# Reshaping a nanobody against signal peptidase I

Let's begin with a tyrosine, sitting on a helix in a site made mostly of loops, where it offers both a ring to lean on and a hydroxyl to bond with. It belongs to our target, Lactobacillus signal peptidase I.

Here is the target: MALFYLLFTFILSNDVVSGISMQPNFEDRDRVISVKHTEVKRNDIVILKAPHRALYIKRVIGMPGDRIKFKNDVLYINNQKTAEPYLTEGKRLYANGALYTSDFTLDKLQVTHGIAKVPQDSYFVMGDHRNVSRDSREIGYVSKDKIIGVVKLRYWPLQKITTY

And here is our starting nanobody: QVQLVESGGGVVQAGGSLRLSCAASGSTSRIEYAAWYRQAPGNVRRLVAAITSDNEPPNYEDSVRGRFTISRDNAENTVSLQMNSLKPEDTAIYYCNVQSRRPGSPRSPSSWGQGTQVTVSS

Here is the predicted structure of the unmutated complex.
């Protein structure tokens, strides 16, 4: 009890996935453990505070200082073509020949207010279910203080235990 | 799996209006996500408008913002696209795409309609 209390008060976060924004990689009602107060890296999966007291689970696509463009389902970070292997199954299941990620640049999104680089204290996050996800494309840059933790373990369902 | 029936396409003069409708059936789950895509000749299918189950504003492609309105009727399980001030460049096959949430079931591939042709003549 005491060790469990200390871990989940100070180090870990236990969360239940809600919604479809990270499908097929995370399903609704998956249970995950996150590490609090750890360095966030590109492609990390994070739990974050969203507007209206919501909690989101998203993937970090843009790190501080990045310029990001999507064109014809291709991600460019700082003008370099960047592979997105975590989208392969979702494209197969959900895109049906349409663009899976709509075209944009950071400065052209209304929510970024013309700011073309991810600010130094922020991230740009997107859900893996690209065409349905509400994420930084609609809520803007996510400041570092909104990050609750980096997802390290899915422990439920038992058939799908995975570390990250 | 959700079954989709699209209607409302046709031929219209520039400046005219059309209303597309998409009826979702099969599952009784509420629509989590609904969207209209379009595919112009020789191009990839691209998003036109999207709406979610929450109170968030709809998302629109820049070229249709202010002219098109997406709406959803959860009681009828329908999604509509009101298209006003139509231009020849709006000519395309329009597709409905819907996702619904069902607790405890795997998400099926997204449901897509068969497409409905919209032709805007000048």

The structures and binding effects we discuss are all computed, and would need experiments to confirm them. Numbering runs sequentially along each chain, without an antibody scheme. Mutations are always in the binder, and I flag target residues as we meet them.

## Q99N and S108T

We start in CDR3, where Q99 rests against target I20 and S108 grazes target Y94. With both mutations in place, the binder is predicted to outbind the starting design.

The pose shifts: the shorter N99 and CDR1's Y33 meet target Y94, T108 brushes target L93, and E32 hydrogen bonds to target Q23. This reseating may explain the gain, though neither mutation can claim it alone. The mutant becomes our running best.

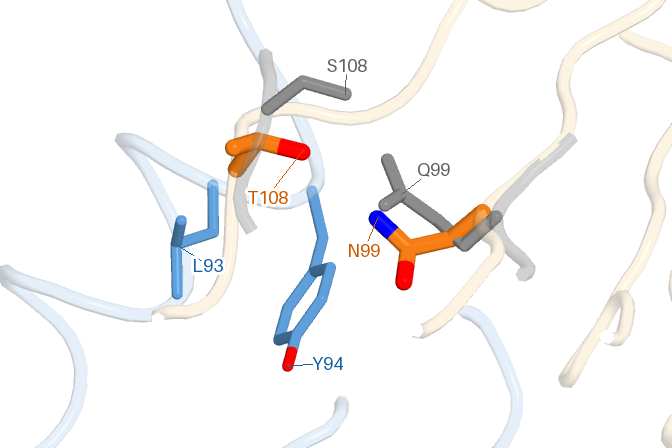
Q99N and S108T beside target L93 and Y94, with the old binder overlaid on the new pose, old side chains gray, new ones orange and target residues blue. These views use one predicted model apiece and draw its polar contacts as dashes; some don't hold up in repeat predictions, and the text doesn't count them.

## Y33D and R107H

Y33 lies against target I20, Y94, H129 and V132, while CDR3's R107 touches target L93 and forms a salt bridge with target E27. Carrying Y33D and R107H, the binder is expected to attach far less firmly. No reliable pose emerges, so we can only suspect the loss of aromatic packing and positive charge.

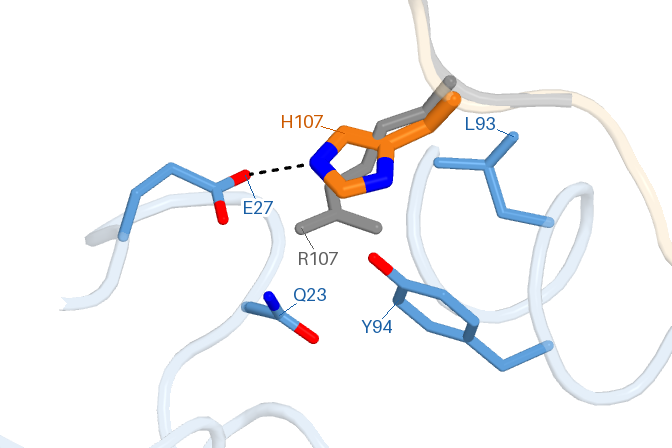
R107H with target Q23, E27, L93 and Y94.

## E32A

E32 bonds to target Q23 but sits near a like charge, target E27. The E32A mutant loses a great deal of predicted affinity.

Alanine only skims target I20, and the binder shifts, taking Y33 off target I20, Y94 and H129. Any relief of repulsion seems outweighed, perhaps because glutamate helps position CDR1.

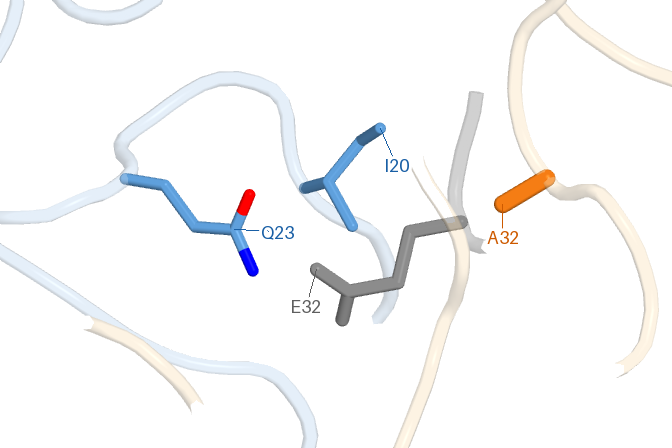
E32A with target I20 and Q23.

## R107Y

Now we change only R107, the partner of target E27 and L93. With R107Y in place, the modelled binder falls far short of the running best.

Tyrosine finds no lasting contact, and binder R101 also loses its salt bridge to target E27. That acidic spot apparently favors a long, positive side chain.

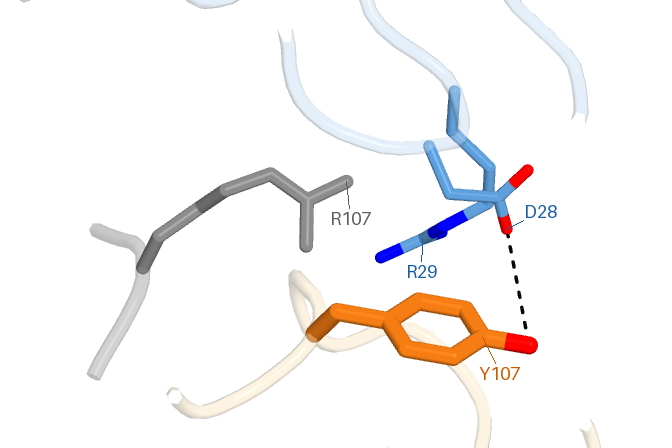
R107Y with target D28 and R29, the old binder overlaid on the new pose.

## E56L

Over in CDR2, E56 touches and hydrogen bonds to the target's Y56. Carrying E56L, the binder is predicted to hold on much less firmly.

Leucine makes no stable contact, and CDR1 loses its hold on target I20, Q23 and H129, despite new bonds elsewhere. A hydrocarbon probably cannot replace the carboxylate at this polar spot.

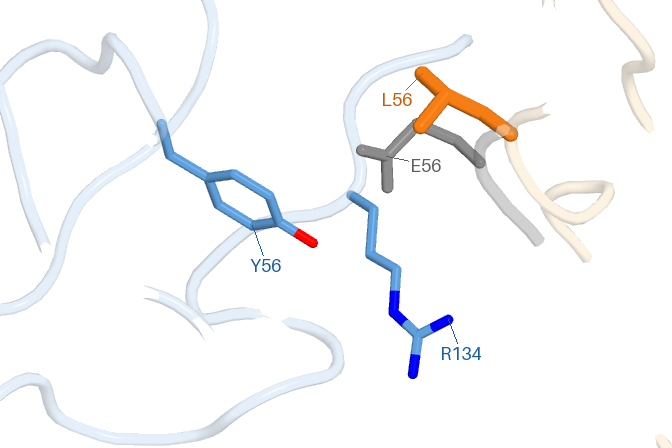
E56L with target Y56 and R134.

## E32L and R107K

This pair replaces E32, bonded to target Q23, and R107, paired with target E27. The mutant's computed affinity drops steeply, and its pose is uncertain. Lysine keeps the charge, but we cannot separate its shorter reach from the effect of leucine.

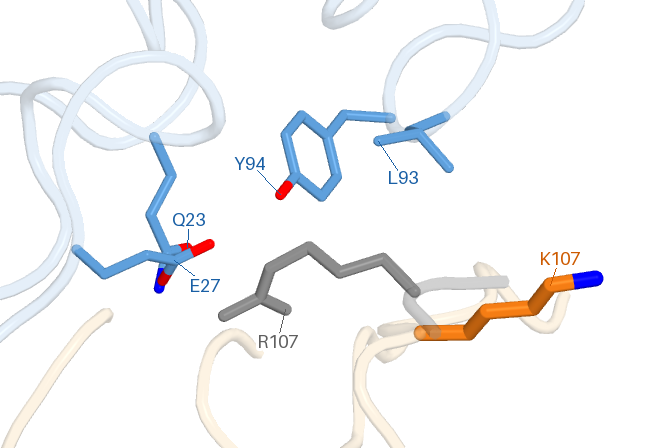
R107K overlaid on the earlier pose, with target Q23, E27, L93 and Y94.

## A34M

A34, in CDR1, has no persistent contact with the target. With A34M in place, the binder is predicted to outbind the running best.

Methionine makes no such contact either, yet P109, S110 and W112 gain contacts with target N96. I infer an indirect effect, perhaps through packing within the nanobody. We carry A34M forward.

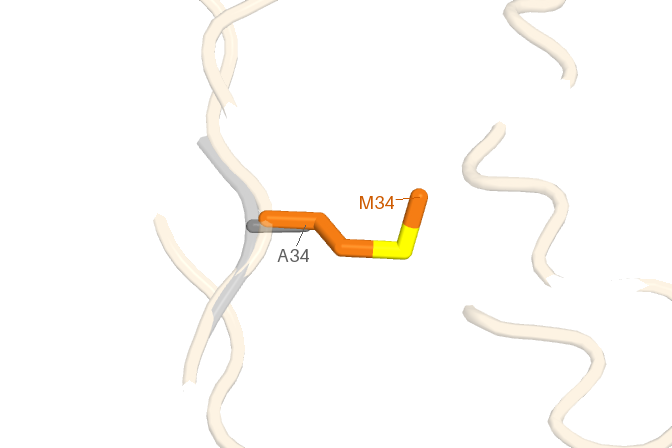
A34M, with no target residue near enough to draw.

## E32L, Y33F and P109R

At this point E32 contacts target I20 and Q23, Y33 meets target I20, Y94, H129 and V132, and CDR3's P109 rests on target N96. Carrying all three mutations, the binder is expected to attach far more weakly.

In a shifted pose, L32 touches target I20, F33 meets target N131 and V132, and R109 finds no steady partner. Removing CDR1's polar groups may hurt, but the effects are entangled.

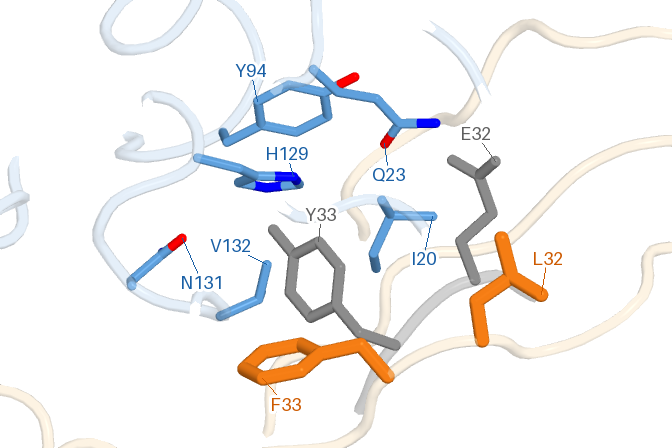
Y33F and E32L with target I20, Q23, Y94, H129, N131 and V132.

## Y33R, E56Y and R107Q

Here we change all three loops: Y33 beside target V132, E56 bonded to target Y56, and R107 bridging to target E27. The mutant loses much of its predicted affinity. There is no trustworthy pose to inspect, although the loss fits the earlier single mutations at binder positions 56 and 107.

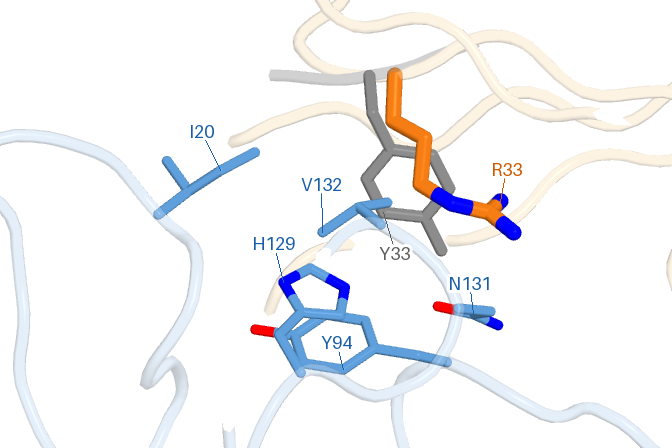
Y33R with target I20, Y94, H129, N131 and V132.

## P109Y

What about changing only P109, which leans on target N96? With P109Y in place, the binder is predicted to roughly match the running best.

Tyrosine settles on nothing. As the pose shifts, Y33 trades target Y94 and H129 for N131, and E32 releases target Q23. Gains and losses plausibly cancel, and we keep proline.

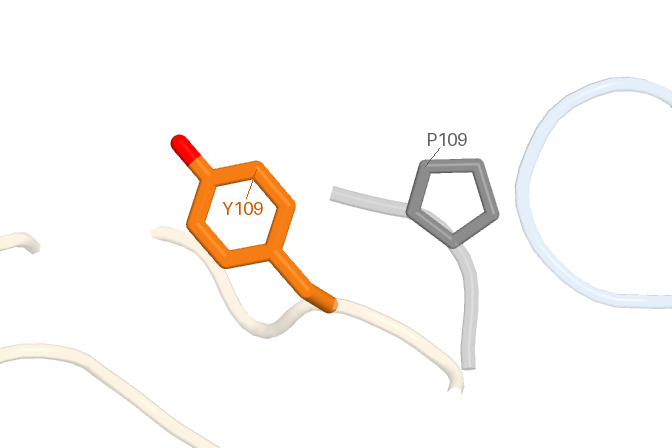
P109Y, the old binder overlaid on the new pose, with no target residue near enough to draw.

## E56Y, N99D and R107N

E56 bonds to target Y56, N99 touches target Y94, and R107 pairs with target E27. Carrying these mutations, the binder is computed to attach much less firmly. No dependable pose results; making CDR3 more negative near target E27 is one possible cause.

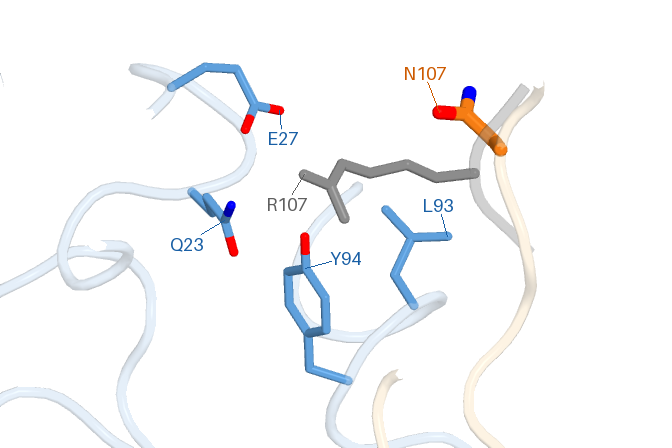
R107N overlaid on the earlier pose, with target Q23, E27, L93 and Y94.

## Y33P, R101G and T108Y

Y33 covers the patch around target V132, R101 bridges to target E27, and T108 grazes target L93. This mutant suffers a large loss of predicted affinity.

Proline retains only target I20 and V132, glycine loses the bridge, and Y108 still just brushes target L93. Proline and glycine may also disturb the loops' shapes.

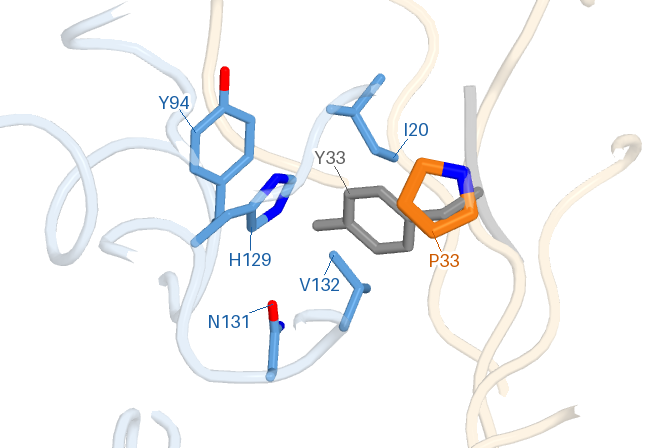
Y33P with target I20, Y94, H129, N131 and V132.

## R101Y, T108V and P109V

Within CDR3, R101 pairs with target E27, T108 skims target L93, and P109 touches target N96. With these mutations in place, the modelled binder outbinds the running best.

The pose shifts. V108 nestles against target I20 and Y94, with backbone hydrogen bonds to target Q23 and Y94, and Y33 bonds to the backbone of target N131. Y101 touches only lightly, and V109 has no steady partner. Valine's nonpolar fit at 108 is a tempting explanation, but it is never tested alone. We carry all three forward.

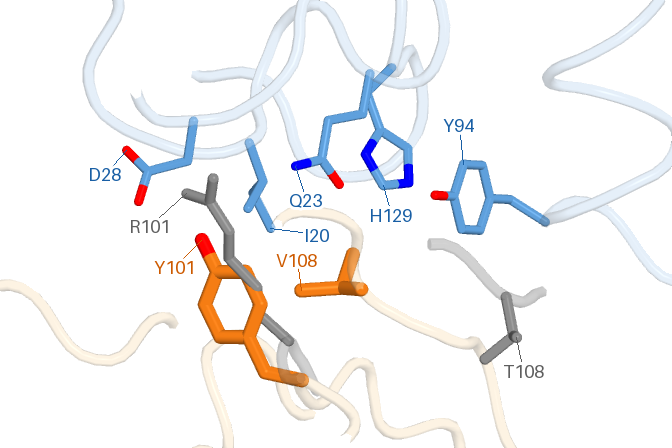
T108V and R101Y with target I20, Q23, D28, Y94 and H129, the old binder overlaid on the new pose.

## Y33H and R107Y

Y33 now contacts target N131 and V132, while R107 lies along target Q23, P24, E27 and L93. Carrying Y33H and R107Y, the binder is expected to attach less firmly.

Histidine preserves the bond to target N131's backbone. Y107 touches target E27 but cannot form a salt bridge, which likely contributes to the loss.

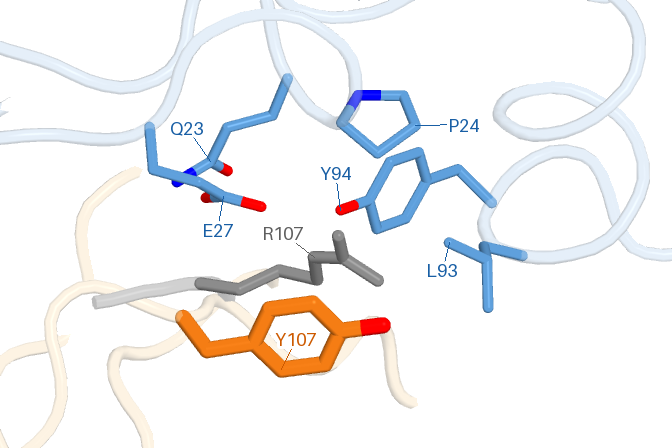
R107Y with target Q23, P24, E27, L93 and Y94.

## E32N and Y33S

E32 now only grazes target I20, while Y33 holds target N131 and V132. The mutant's predicted affinity falls sharply.

N32 settles against target I20, but serine scarcely reaches target V132 and loses the backbone bond. It is probably too short to stand in for tyrosine, though asparagine may share the blame.

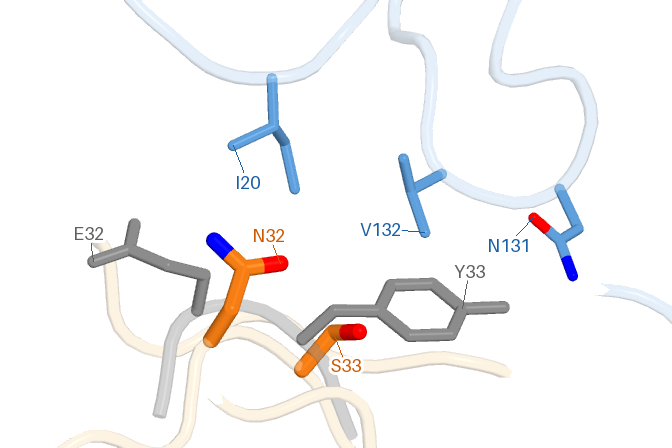
Y33S and E32N with target I20, N131 and V132.

## Y33L and R107T

Again we replace Y33, bonded to target N131, and R107, bridged to target E27. With Y33L and R107T in place, the binder is predicted to underperform the running best by a wide margin.

Leucine keeps only target V132, and threonine just brushes target Q23 and E27. The remaining packing seems unable to make up for the lost polar interactions.

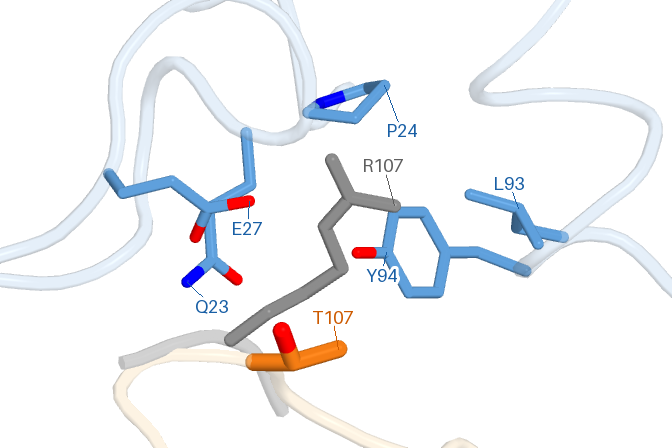
R107T with target Q23, P24, E27, L93 and Y94.

## N59H

N59, in CDR2, lightly touches target E138. Carrying N59H, the binder is expected to attach about as firmly as before.

Histidine adds a hydrogen bond to target E138, which may only repay the cost of displacing water. We keep asparagine.

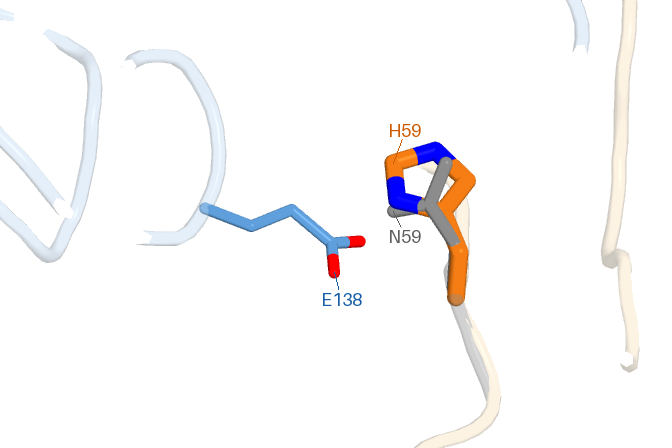
N59H with target E138.

## Q99N, A34M, R101Y, S108V and P109V together

Our best design overall carries these five mutations, reaching V108 by way of threonine, and is predicted to bind far better than the start, in a confidently modelled pose.

Its sequence is: QVQLVESGGGVVQAGGSLRLSCAASGSTSRIEYMAWYRQAPGNVRRLVAAITSDNEPPNYEDSVRGRFTISRDNAENTVSLQMNSLKPEDTAIYYCNVNSYRPGSPRVVSSWGQGTQVTVSS

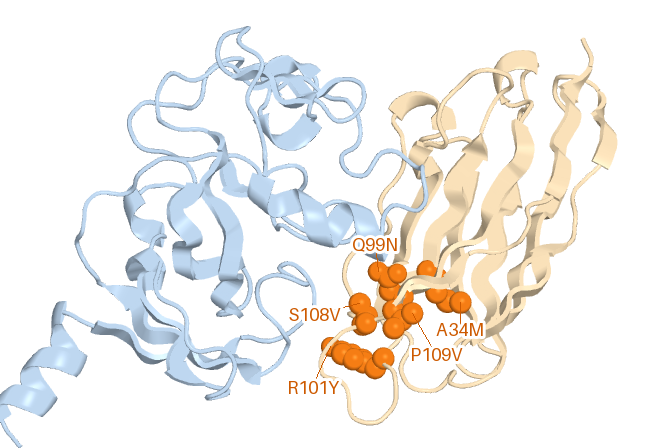
The whole final complex, target pale blue and binder pale orange, with side chains that differ from the start as orange spheres.

So what does this target want? In CDR3, the predictions favor arginine at 107 against target E27 and, within the combinations tried, a compact nonpolar residue at 108 against target I20 and Y94, plus asparagine at 99 bonding to target H129. They favor tyrosine at 33 for target N131 and V132, methionine beside it at 34, and glutamate at 56, which ends up paired with target R134.

The unmutated framework contributes too: Y37, V44, R45 and W112 line the target loop from N96 to L99, and R46 bridges to target D103.

Binder positions 59 and 109 appear more tolerant. The predictions discourage removing the charges at 56 and 107, giving up the tyrosine at 33, although it only ever changes in company, and replacing E32, whose value its final contacts do not explain.